# An antibody Fv against PqqD: review of the interface

An arginine stood out in this site, projecting from a target helix into a cluster of aspartates from both antibody chains. The target was PqqD from Actinomycetes, the peptide chaperone of pyrroloquinoline quinone biosynthesis. All structures and outcomes here were computed, and none was confirmed by experiment.

Target sequence: MTRPVLRRGVRLTYDRTRKTHVLLFPEGVLVPNPTAAAVLDLCDGASTVDDIAASLRKRYTGVQVGEVRDVLKRLTERRVVEWT

Starting Fv: VH: QITLKESGPTLVKPTQTLTLTCTVSGFSLKDSSINWIRQPPGKALEWLGVIDDSGKTDYNAAFMSRLTITKDNSKNQVVLTMNNMDPVDTATYYCARQDQLLQLKAFDYWGQGTLVTVSS VL: DIQMTQSPSSLSASVGDRVTITCKASQDISDDLAWYQQKPGKAPKLLIYDASNRDTGVPDRFSGSGYGTDFTFTISSLQPEDIATYFCQQSNSYPWTFGQGTKLEIK

Computed backbone of the complex, before any changes:
């Protein structure tokens, strides 16, 4: 449960019509906000929550590991993310 | 667990100001919009307004002149203030979450609601 | 404001039946439509968003379809616990508006 990855069948991709990233599910499409998109982009199955927070700190100020964990928990509840 | 709970007076006299507090738990107000919706007895739900994750508000024009929504992220509270109450404002009042991480255009969690009666 | 008109206003069906409820918008709302279940004395519960997507944990007997102005909500095989009022809600433009509801009973 330490390394988040996109759930099987879920893809994050750029939608040229919407001009933003979208999450493609077997059930449909959702548009993540910039925070969710940034976290999801780092969910490679090889990075821990701490690694993701560290990577985000390179671009954003005030990133706390607890906030990243909370975002990932919500994404897991939505069955967007699973853990390895 | 994600919860929302409305609290405030259940009886208000005509012309008085109603203040309701929505207390949230299990999520951050920085990542969610909180909407206020009411349901008059036996009638359809009415959307009153929203305060988004950044603190920006939008109100139903029918109520805009007497309605204010504010929030305090540190207290996990959203406050509805509605001036000049009238008996037709009698309804069950709900606060409801709109998840902003996935930009959901629906209300995924609702409070239990509180019945506010406006009468002399 | 966008008006949402549901049909029927009430419905009686047997366990195992297919139940269909419709919702019509007064103008094009694309797929910006949600369906909710509300049991007596309880808050609404989200079932369907964006016309056809089930919310997390919603049984697959619940489904939605439609685009533009005409929307359909279906329960494929009615269960006793499905007794409730069902209503649609548009989220295409403010103010967000709701249908009047359909009261579903088991006969």
């Amino acid at each position: 449960m330490t390394r988040p990855v996109l759930r099987r069948g879920v893809r994050l991709t750029y939608d040229r019509t919407r001009k933003t990233h979208v999450l493609l599910f077997p059930e449909g499409v959702l548009v993540p906000n910039p925070t969710a998109a940034a976290v999801l982009d780092l969910c490679d199955g090889a990075s821990t929550v701490d690694d993701i927070a560290a990577s985000l700190r390179k671009r954003y100020t005030g990133v706390q590991v607890g906030e990243v964990r909370d975002v990932l928990k919500r994404l897991t509840e939505r069955r967007v993310v699973e853990w390895t | 667990q994600i919860t929302l709970k409305e609290s405030g007076p259940t009886l208000v006299k005509p012309t008085q100001t109603l203040t309701l507090t929505c207390t949230v738990s299990g999520f951050s107000l920085k990542d969610s919009s909180i909407n206020w919706i009411r349901q008059p007895p036996g009638k359809a739900l009415e959307w009153l307004g929203v305060i988004d994750d950044s603190g920006k508000t939008d109100y139903n024009a029918a109520f805009m002149s007497r309605l204010t929504i504010t929030k305090d992220n540190s207290k996990n509270q959203v406050v509805l203030t509605m001036n000049n109450m009238d008996p037709v404002d009698t309804a069950t009042y709900y606060c409801a979450r709109q998840d902003q991480l996935l930009q959901l255009k629906a209300f995924d969690y609702w409070g239990q609601g509180t019945l506010v009666t406006v009468s002399s | 404001d966008i008006q949402m008109t549901q049909s029927p206003s009430s419905l009686s069906a047997s366990v195992g039946d297919r139940v269909t409820i419709t919702c019509k918008a007064s103008q094009d709302i694309s797929d910006d439509l949600a369906w909710y279940q509300q049991k007596p004395g309880k808050a609404p519960k989200l079932l369907i968003y964006d016309a056809s997507n089930r919310d997390t944990g919603v049984p697959d007997r619940f489904s939605g379809s439609g685009y533009g102005t005409d929307f359909t909500f279906t329960i494929s095989s009615l269960q006793p616990e499905d007794i409730a009022t069902y209503f649609c809600q548009q989220s295409n433009s403010y103010p967000w508006t709701f249908g009047q509801g359909t009261k579903l009973e088991i006969k």

Binder residues are marked HC (heavy chain) or LC (light chain), and unmarked residues belong to the target. Numbering is sequential along each chain and follows no antibody scheme.

That arginine, R78, formed salt bridges with HC D99, HC D108 and LC D55. Nearby R74 paired with HC D31 and HC D99, while CDR-H3 lay between this helix and the L30–N33 segment. Each mutant was built on, and compared with, the best design so far, called the template.

## CDR-H3 and the arginine-bearing helix

The model suggested that HC L102Y + HC Q103W + LC T56R left affinity far lower than before. In the template, HC L102 sat among L30, P32, L75 and R78, HC Q103 hydrogen-bonded to the backbone of V31 and P32, and LC T56 grazed E77 and R78. The mutant could not be placed reliably. Crowding by the larger side chains was plausible, but no single edit could be blamed.

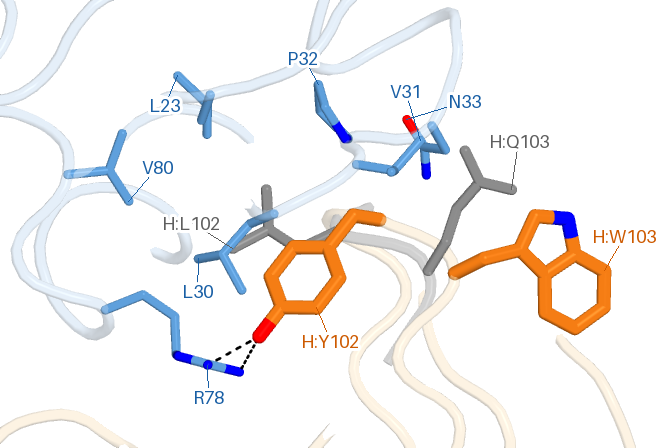
HC L102Y and HC Q103W near L30, P32, N33 and R78, with old side chains gray, new ones orange and target residues blue. Each close-up shows one of several predicted models, with close polar atoms joined by dashes; some don't hold up in repeat predictions, and the text doesn't count them.

HC L101N was predicted to weaken affinity sharply. The leucine had rested against A36, V71 and R74 while its backbone hydrogen-bonded to that of N33. No dependable pose emerged for asparagine, whose polar amide probably suited this largely nonpolar patch poorly.

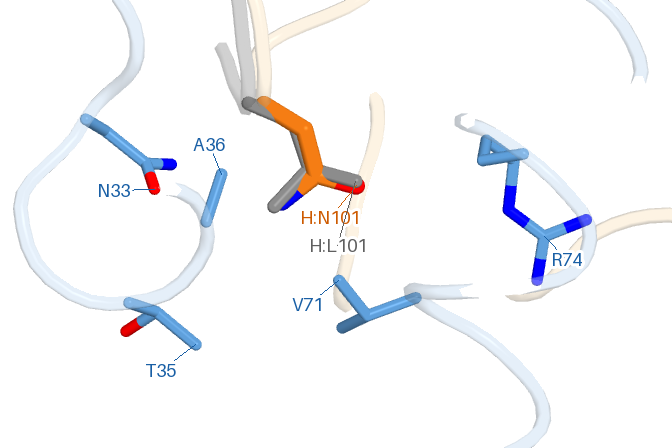
HC L101N beside N33, A36, V71 and R74.

Variant HC L104N behaved in the model as a badly compromised binder. The leucine had only brushed R78 and the mutant's placement was uncertain, so contacts did not explain the loss. The residue may have helped to shape CDR-H3.

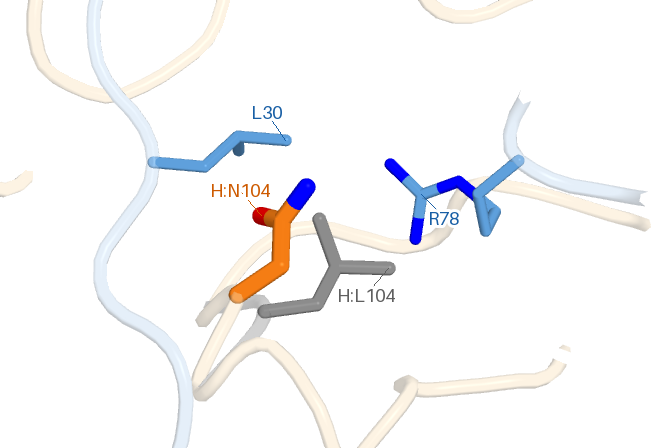
HC L104N with L30 and R78.

The HC D31S mutant was expected to bind about as well as the template and was not kept. In CDR-H1, a salt bridge to R74 became a hydrogen bond. The charge seemed dispensable, perhaps because HC D99 also paired with that arginine.

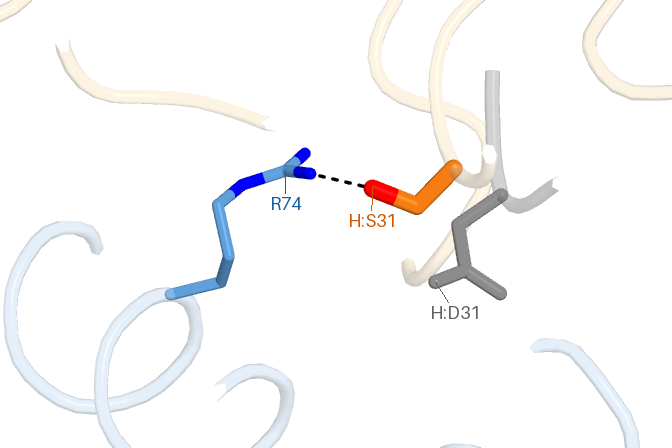
HC D31S next to R74.

For predicted binding, HC L102N was very harmful. The leucine had spanned L30 and P32 on one side and L75 and R78 on the other. Asparagine gave no trustworthy pose, and presumably could not replace that hydrophobic bridge between the two parts of the site.

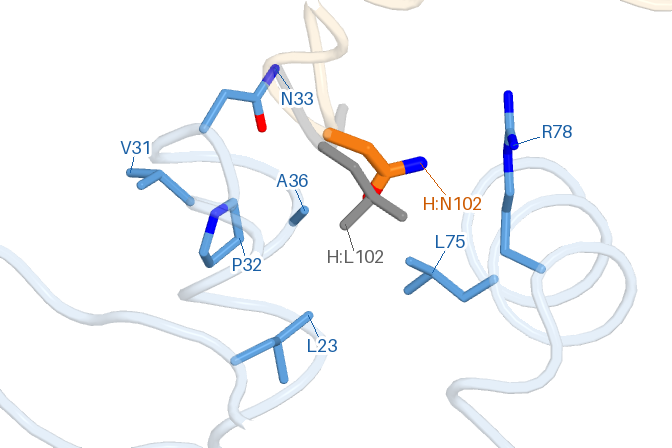
HC L102N, laid onto the template's pose, among P32, L75 and R78.

Carrying HC D31E + HC L101V + HC L104H, the binder was predicted to attach much less firmly. The original residues had supplied a salt bridge to R74, the fit against A36, V71 and R74, and a faint touch on R78, respectively. The new complex was too uncertain to read. Valine may have been too short, although the other edits could also have contributed.

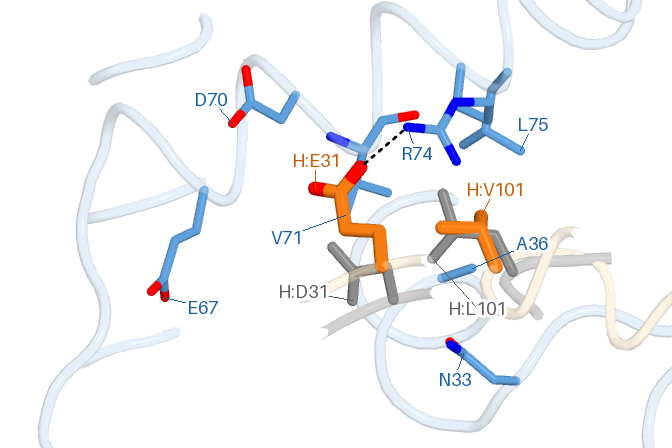
HC L101V and HC D31E near A36, D70, V71 and R74.

The model put affinity far lower with HC L101Y. No reliable arrangement replaced the leucine's contacts with N33, A36, V71 and R74. Taken with the asparagine result, this suggested a pocket selective for size as well as nonpolar character.

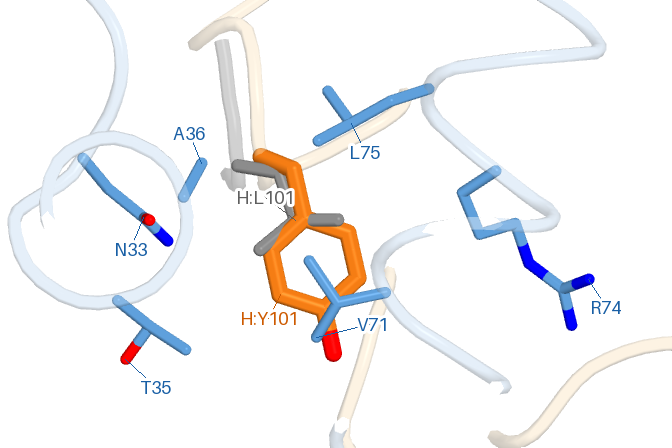
HC L101Y with N33, A36, V71 and R74.

HC L102Y alone weakened predicted affinity, though less severely than asparagine had. Its pose was also doubtful. The ring may have retained some of the leucine's hydrophobic character while fitting less well among L30, P32, L75 and R78. The starting design remained the template.

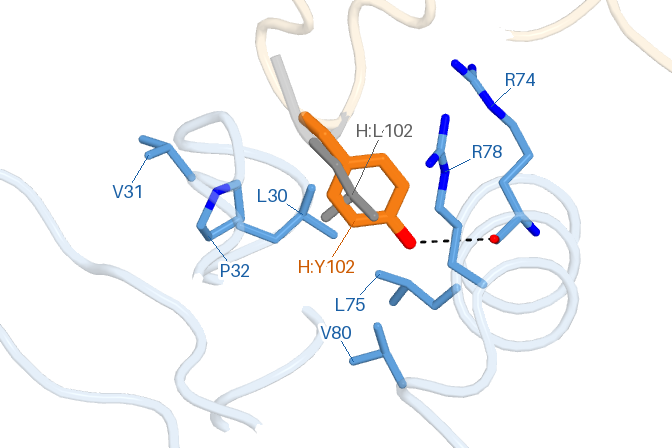
HC L102Y amid L30, P32, L75 and R78.

## The target strand and its flanking loops

Variant LC Y49F behaved in the model as roughly equivalent to the template and was not adopted. Both rings lay against L30 from this framework position, so the hydroxyl appeared to add little in this setting.

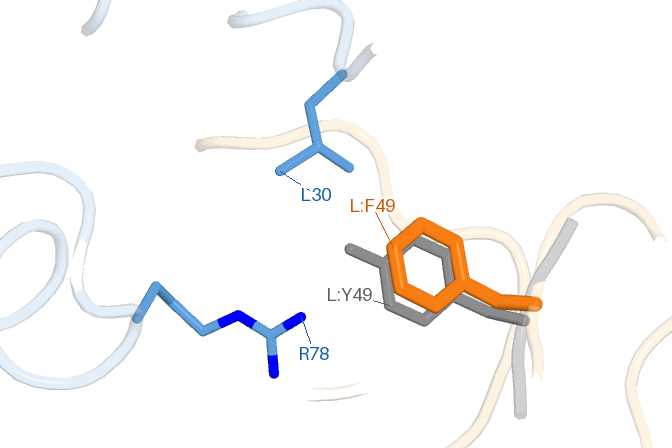
LC Y49F beside L30 and R78.

The HC Q103T mutant was expected to bind much as the template did, and glutamine stayed. Threonine preserved the hydrogen bond to the V31 backbone and contact with V31 and N33, but gave up P32. Elsewhere, HC I2 came against E77. A shorter polar side chain apparently could serve here.

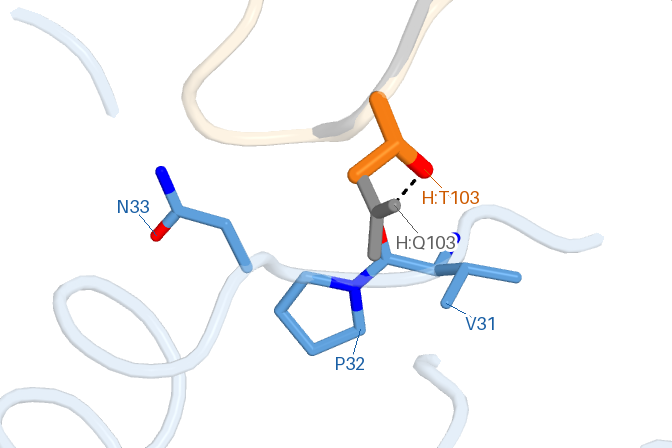
HC Q103T along V31, P32 and N33.

For modelled binding, LC N53S was beneficial, and this mutant became the template. In CDR-L2, asparagine had only skimmed E27, G28 and V29, whereas serine settled against G28 and hydrogen-bonded to the V29 backbone. LC Y49 also gained a hydrogen bond to that backbone, and LC R54 met E27 through packing and a backbone-to-backbone hydrogen bond. The smaller residue probably let the loop approach the strand more closely.

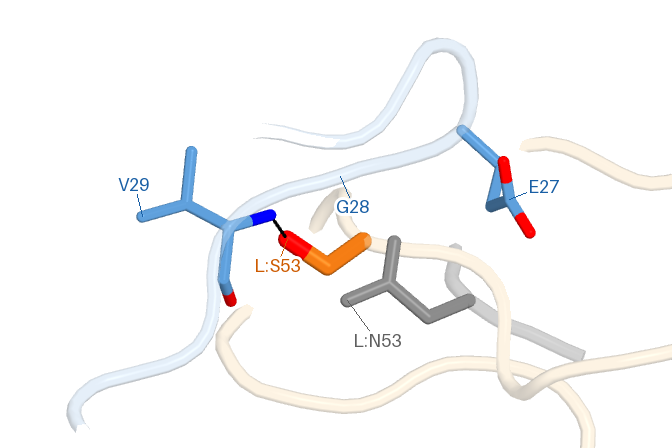
LC N53S facing E27, G28 and V29.

With HC Q103G, the binder was predicted to attach far less firmly. Glycine removed the side chain that had hydrogen-bonded to the V31 and P32 backbone, and no convincing pose remained. Since threonine had been tolerated, the likely cause was the loss of any side-chain hold on V31, or a floppier CDR-H3.

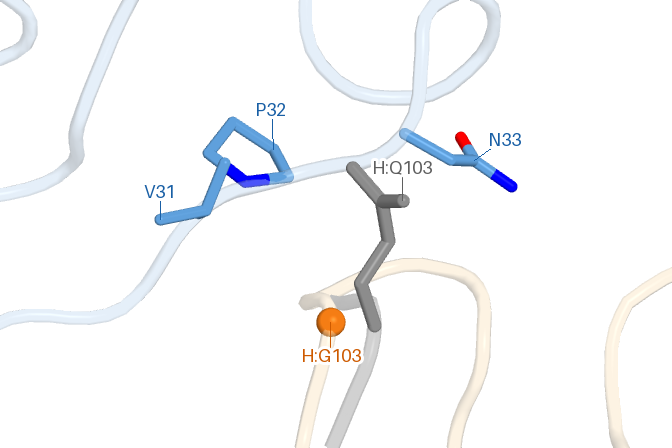
HC Q103G beside V31, P32 and N33.

## The helix face and its surroundings

The model suggested that HC D31Y + HC S32D + LC D55W raised affinity, and all three edits entered the template. HC Y31 gave up the salt bridge to R74 and only grazed E67 and R74, while HC D32 formed a salt bridge to R74 in place of serine's hydrogen bond. LC W55 lay against R78 where aspartate had paired with its charge. Shifting the CDR-H1 acid may have served R74 better, but no edit was tested alone.

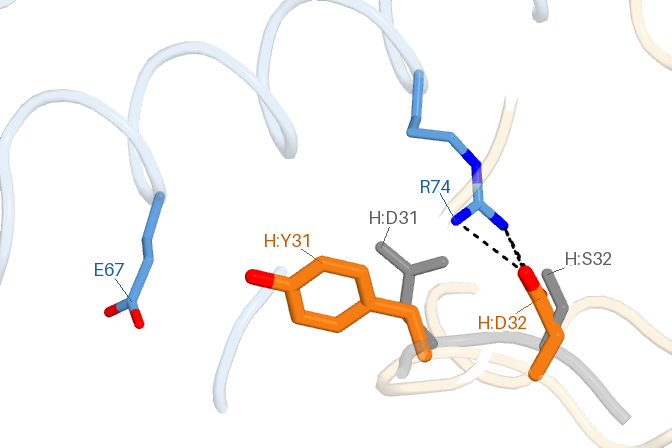
HC D31Y and HC S32D with E67 and R74.

HC K30S + HC Q103N + LC S53N greatly weakened computed affinity. HC S30 lost the lysine's salt bridge to E67, and HC N103 kept the bond to the V31 backbone but left P32 and N33. LC N53 still touched G28 but lacked serine's bond to V29. LC T56 also lost a hydrogen bond to the R78 backbone, while HC Y31 gained contact with D70. These scattered losses may have added up.

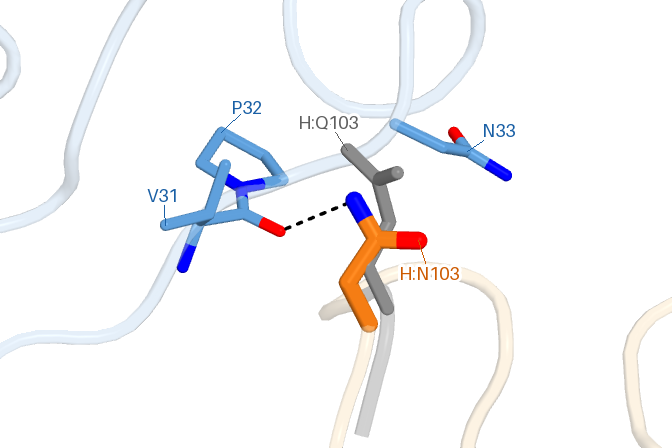
HC Q103N near V31, P32 and N33.

Variant HC D32S + HC D52S + HC L101I was modelled as a severely compromised binder. HC S32 reduced the R74 salt bridge to a hydrogen bond, and HC position 52 had no consistent target contact before or after. HC I101 kept the N33 backbone bond and touched V71 and R74, but missed A36. Elsewhere, HC D99 lost its salt bridge to R78 and HC D108 approached the like-charged E77. New contacts from HC S28 to R74 and HC Y31 to D70 evidently did not compensate. The share of each edit remained unknown.

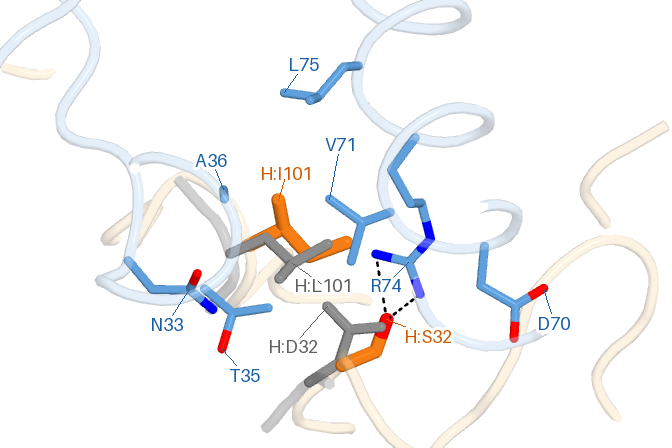
HC L101I and HC D32S around N33, A36, V71 and R74.

The HC L101A mutant was expected to bind far less avidly than the template. Alanine retained the N33 backbone bond and contact with R74, and HC Y31 gained D70, but the short side chain reached neither A36 nor V71. This was the clearest sign that filling the nonpolar pocket mattered even with the backbone bond intact.

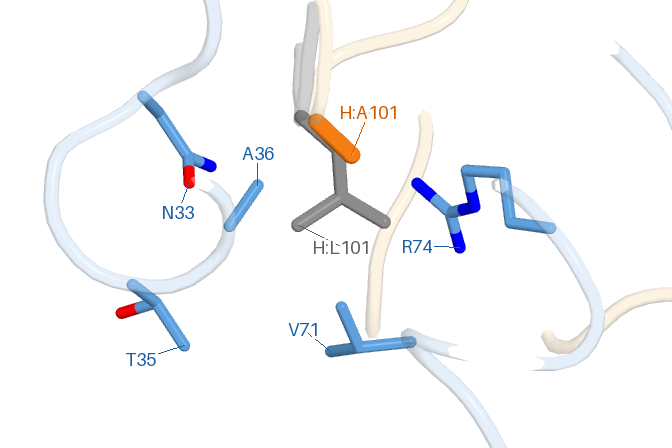
HC L101A opposite N33, A36, V71 and R74.

For predicted binding, LC W55E was beneficial, and it was carried into the template. Glutamate replaced the tryptophan's packing against R78 with a salt bridge. LC T56 traded its hydrogen bond to the R78 backbone for one to E27, and LC Y49 lost its hold on V29. Charge pairing seemed to suit R78 better than an aromatic ring, so the earlier gain alongside LC D55W may have come from CDR-H1. Glutamate and aspartate were never compared directly.

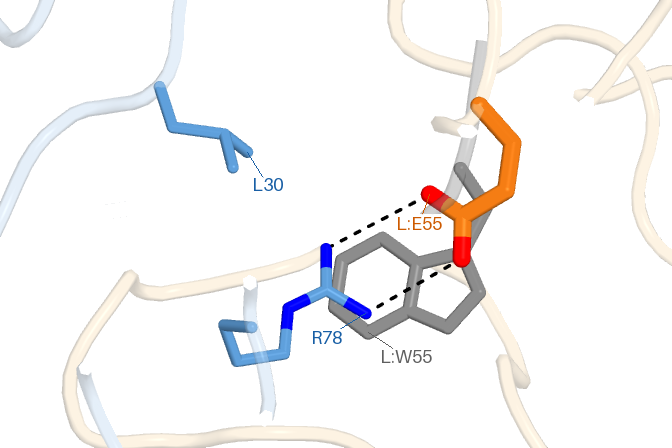
LC W55E with L30 and R78.

Carrying HC L101D, the binder was predicted to attach much less firmly. Aspartate kept the N33 backbone bond and formed a salt bridge to R74, but abandoned A36 and V71. HC D32 lost its own bridge to R74, and HC Y31 lost contact with V71. Although HC R97 no longer sat near the like-charged R74, the edit appeared merely to relocate a salt bridge at the cost of hydrophobic packing.

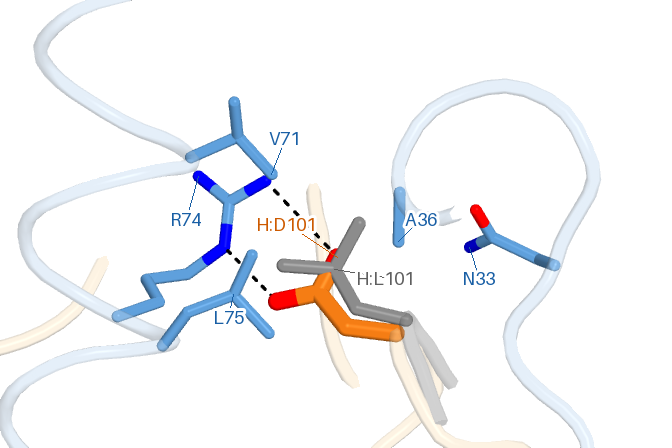
HC L101D among N33, A36, V71 and R74.

## The whole interface

The best design carried HC D31Y + HC S32D + LC N53S + LC D55E relative to the start. It was predicted to bind far better than the starting Fv, and its interface was modelled with confidence.

Final Fv: VH: QITLKESGPTLVKPTQTLTLTCTVSGFSLKYDSINWIRQPPGKALEWLGVIDDSGKTDYNAAFMSRLTITKDNSKNQVVLTMNNMDPVDTATYYCARQDQLLQLKAFDYWGQGTLVTVSS VL: DIQMTQSPSSLSASVGDRVTITCKASQDISDDLAWYQQKPGKAPKLLIYDASSRETGVPDRFSGSGYGTDFTFTISSLQPEDIATYFCQQSNSYPWTFGQGTKLEIK

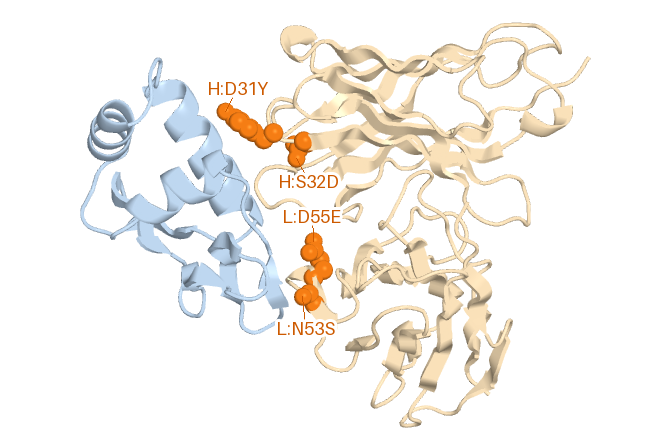
The whole final complex, with the target pale blue, the binder pale orange and side chains that differ from the start as orange spheres.

The predictions favored a leucine core in CDR-H3, with HC L101 against A36, V71 and R74, and HC L102 among L30, P32, L75 and R78. Every mutant that altered either fared worse, as did those altering HC L104 despite its slight contact. HC position 103 appeared to need a side chain able to hydrogen-bond to the V31 backbone: glutamine or threonine served, while asparagine was tried only within a losing combination.

Around that core, the predictions favored acids facing the arginines, with HC D32 and HC D99 at R74, and HC D99, HC D108 and LC E55 at R78. They also preferred a small serine at LC position 53, against G28 and V29. The changes to avoid were polar or aromatic replacements for the core leucines, a shortened or charged side chain at HC position 101, and glycine at HC position 103.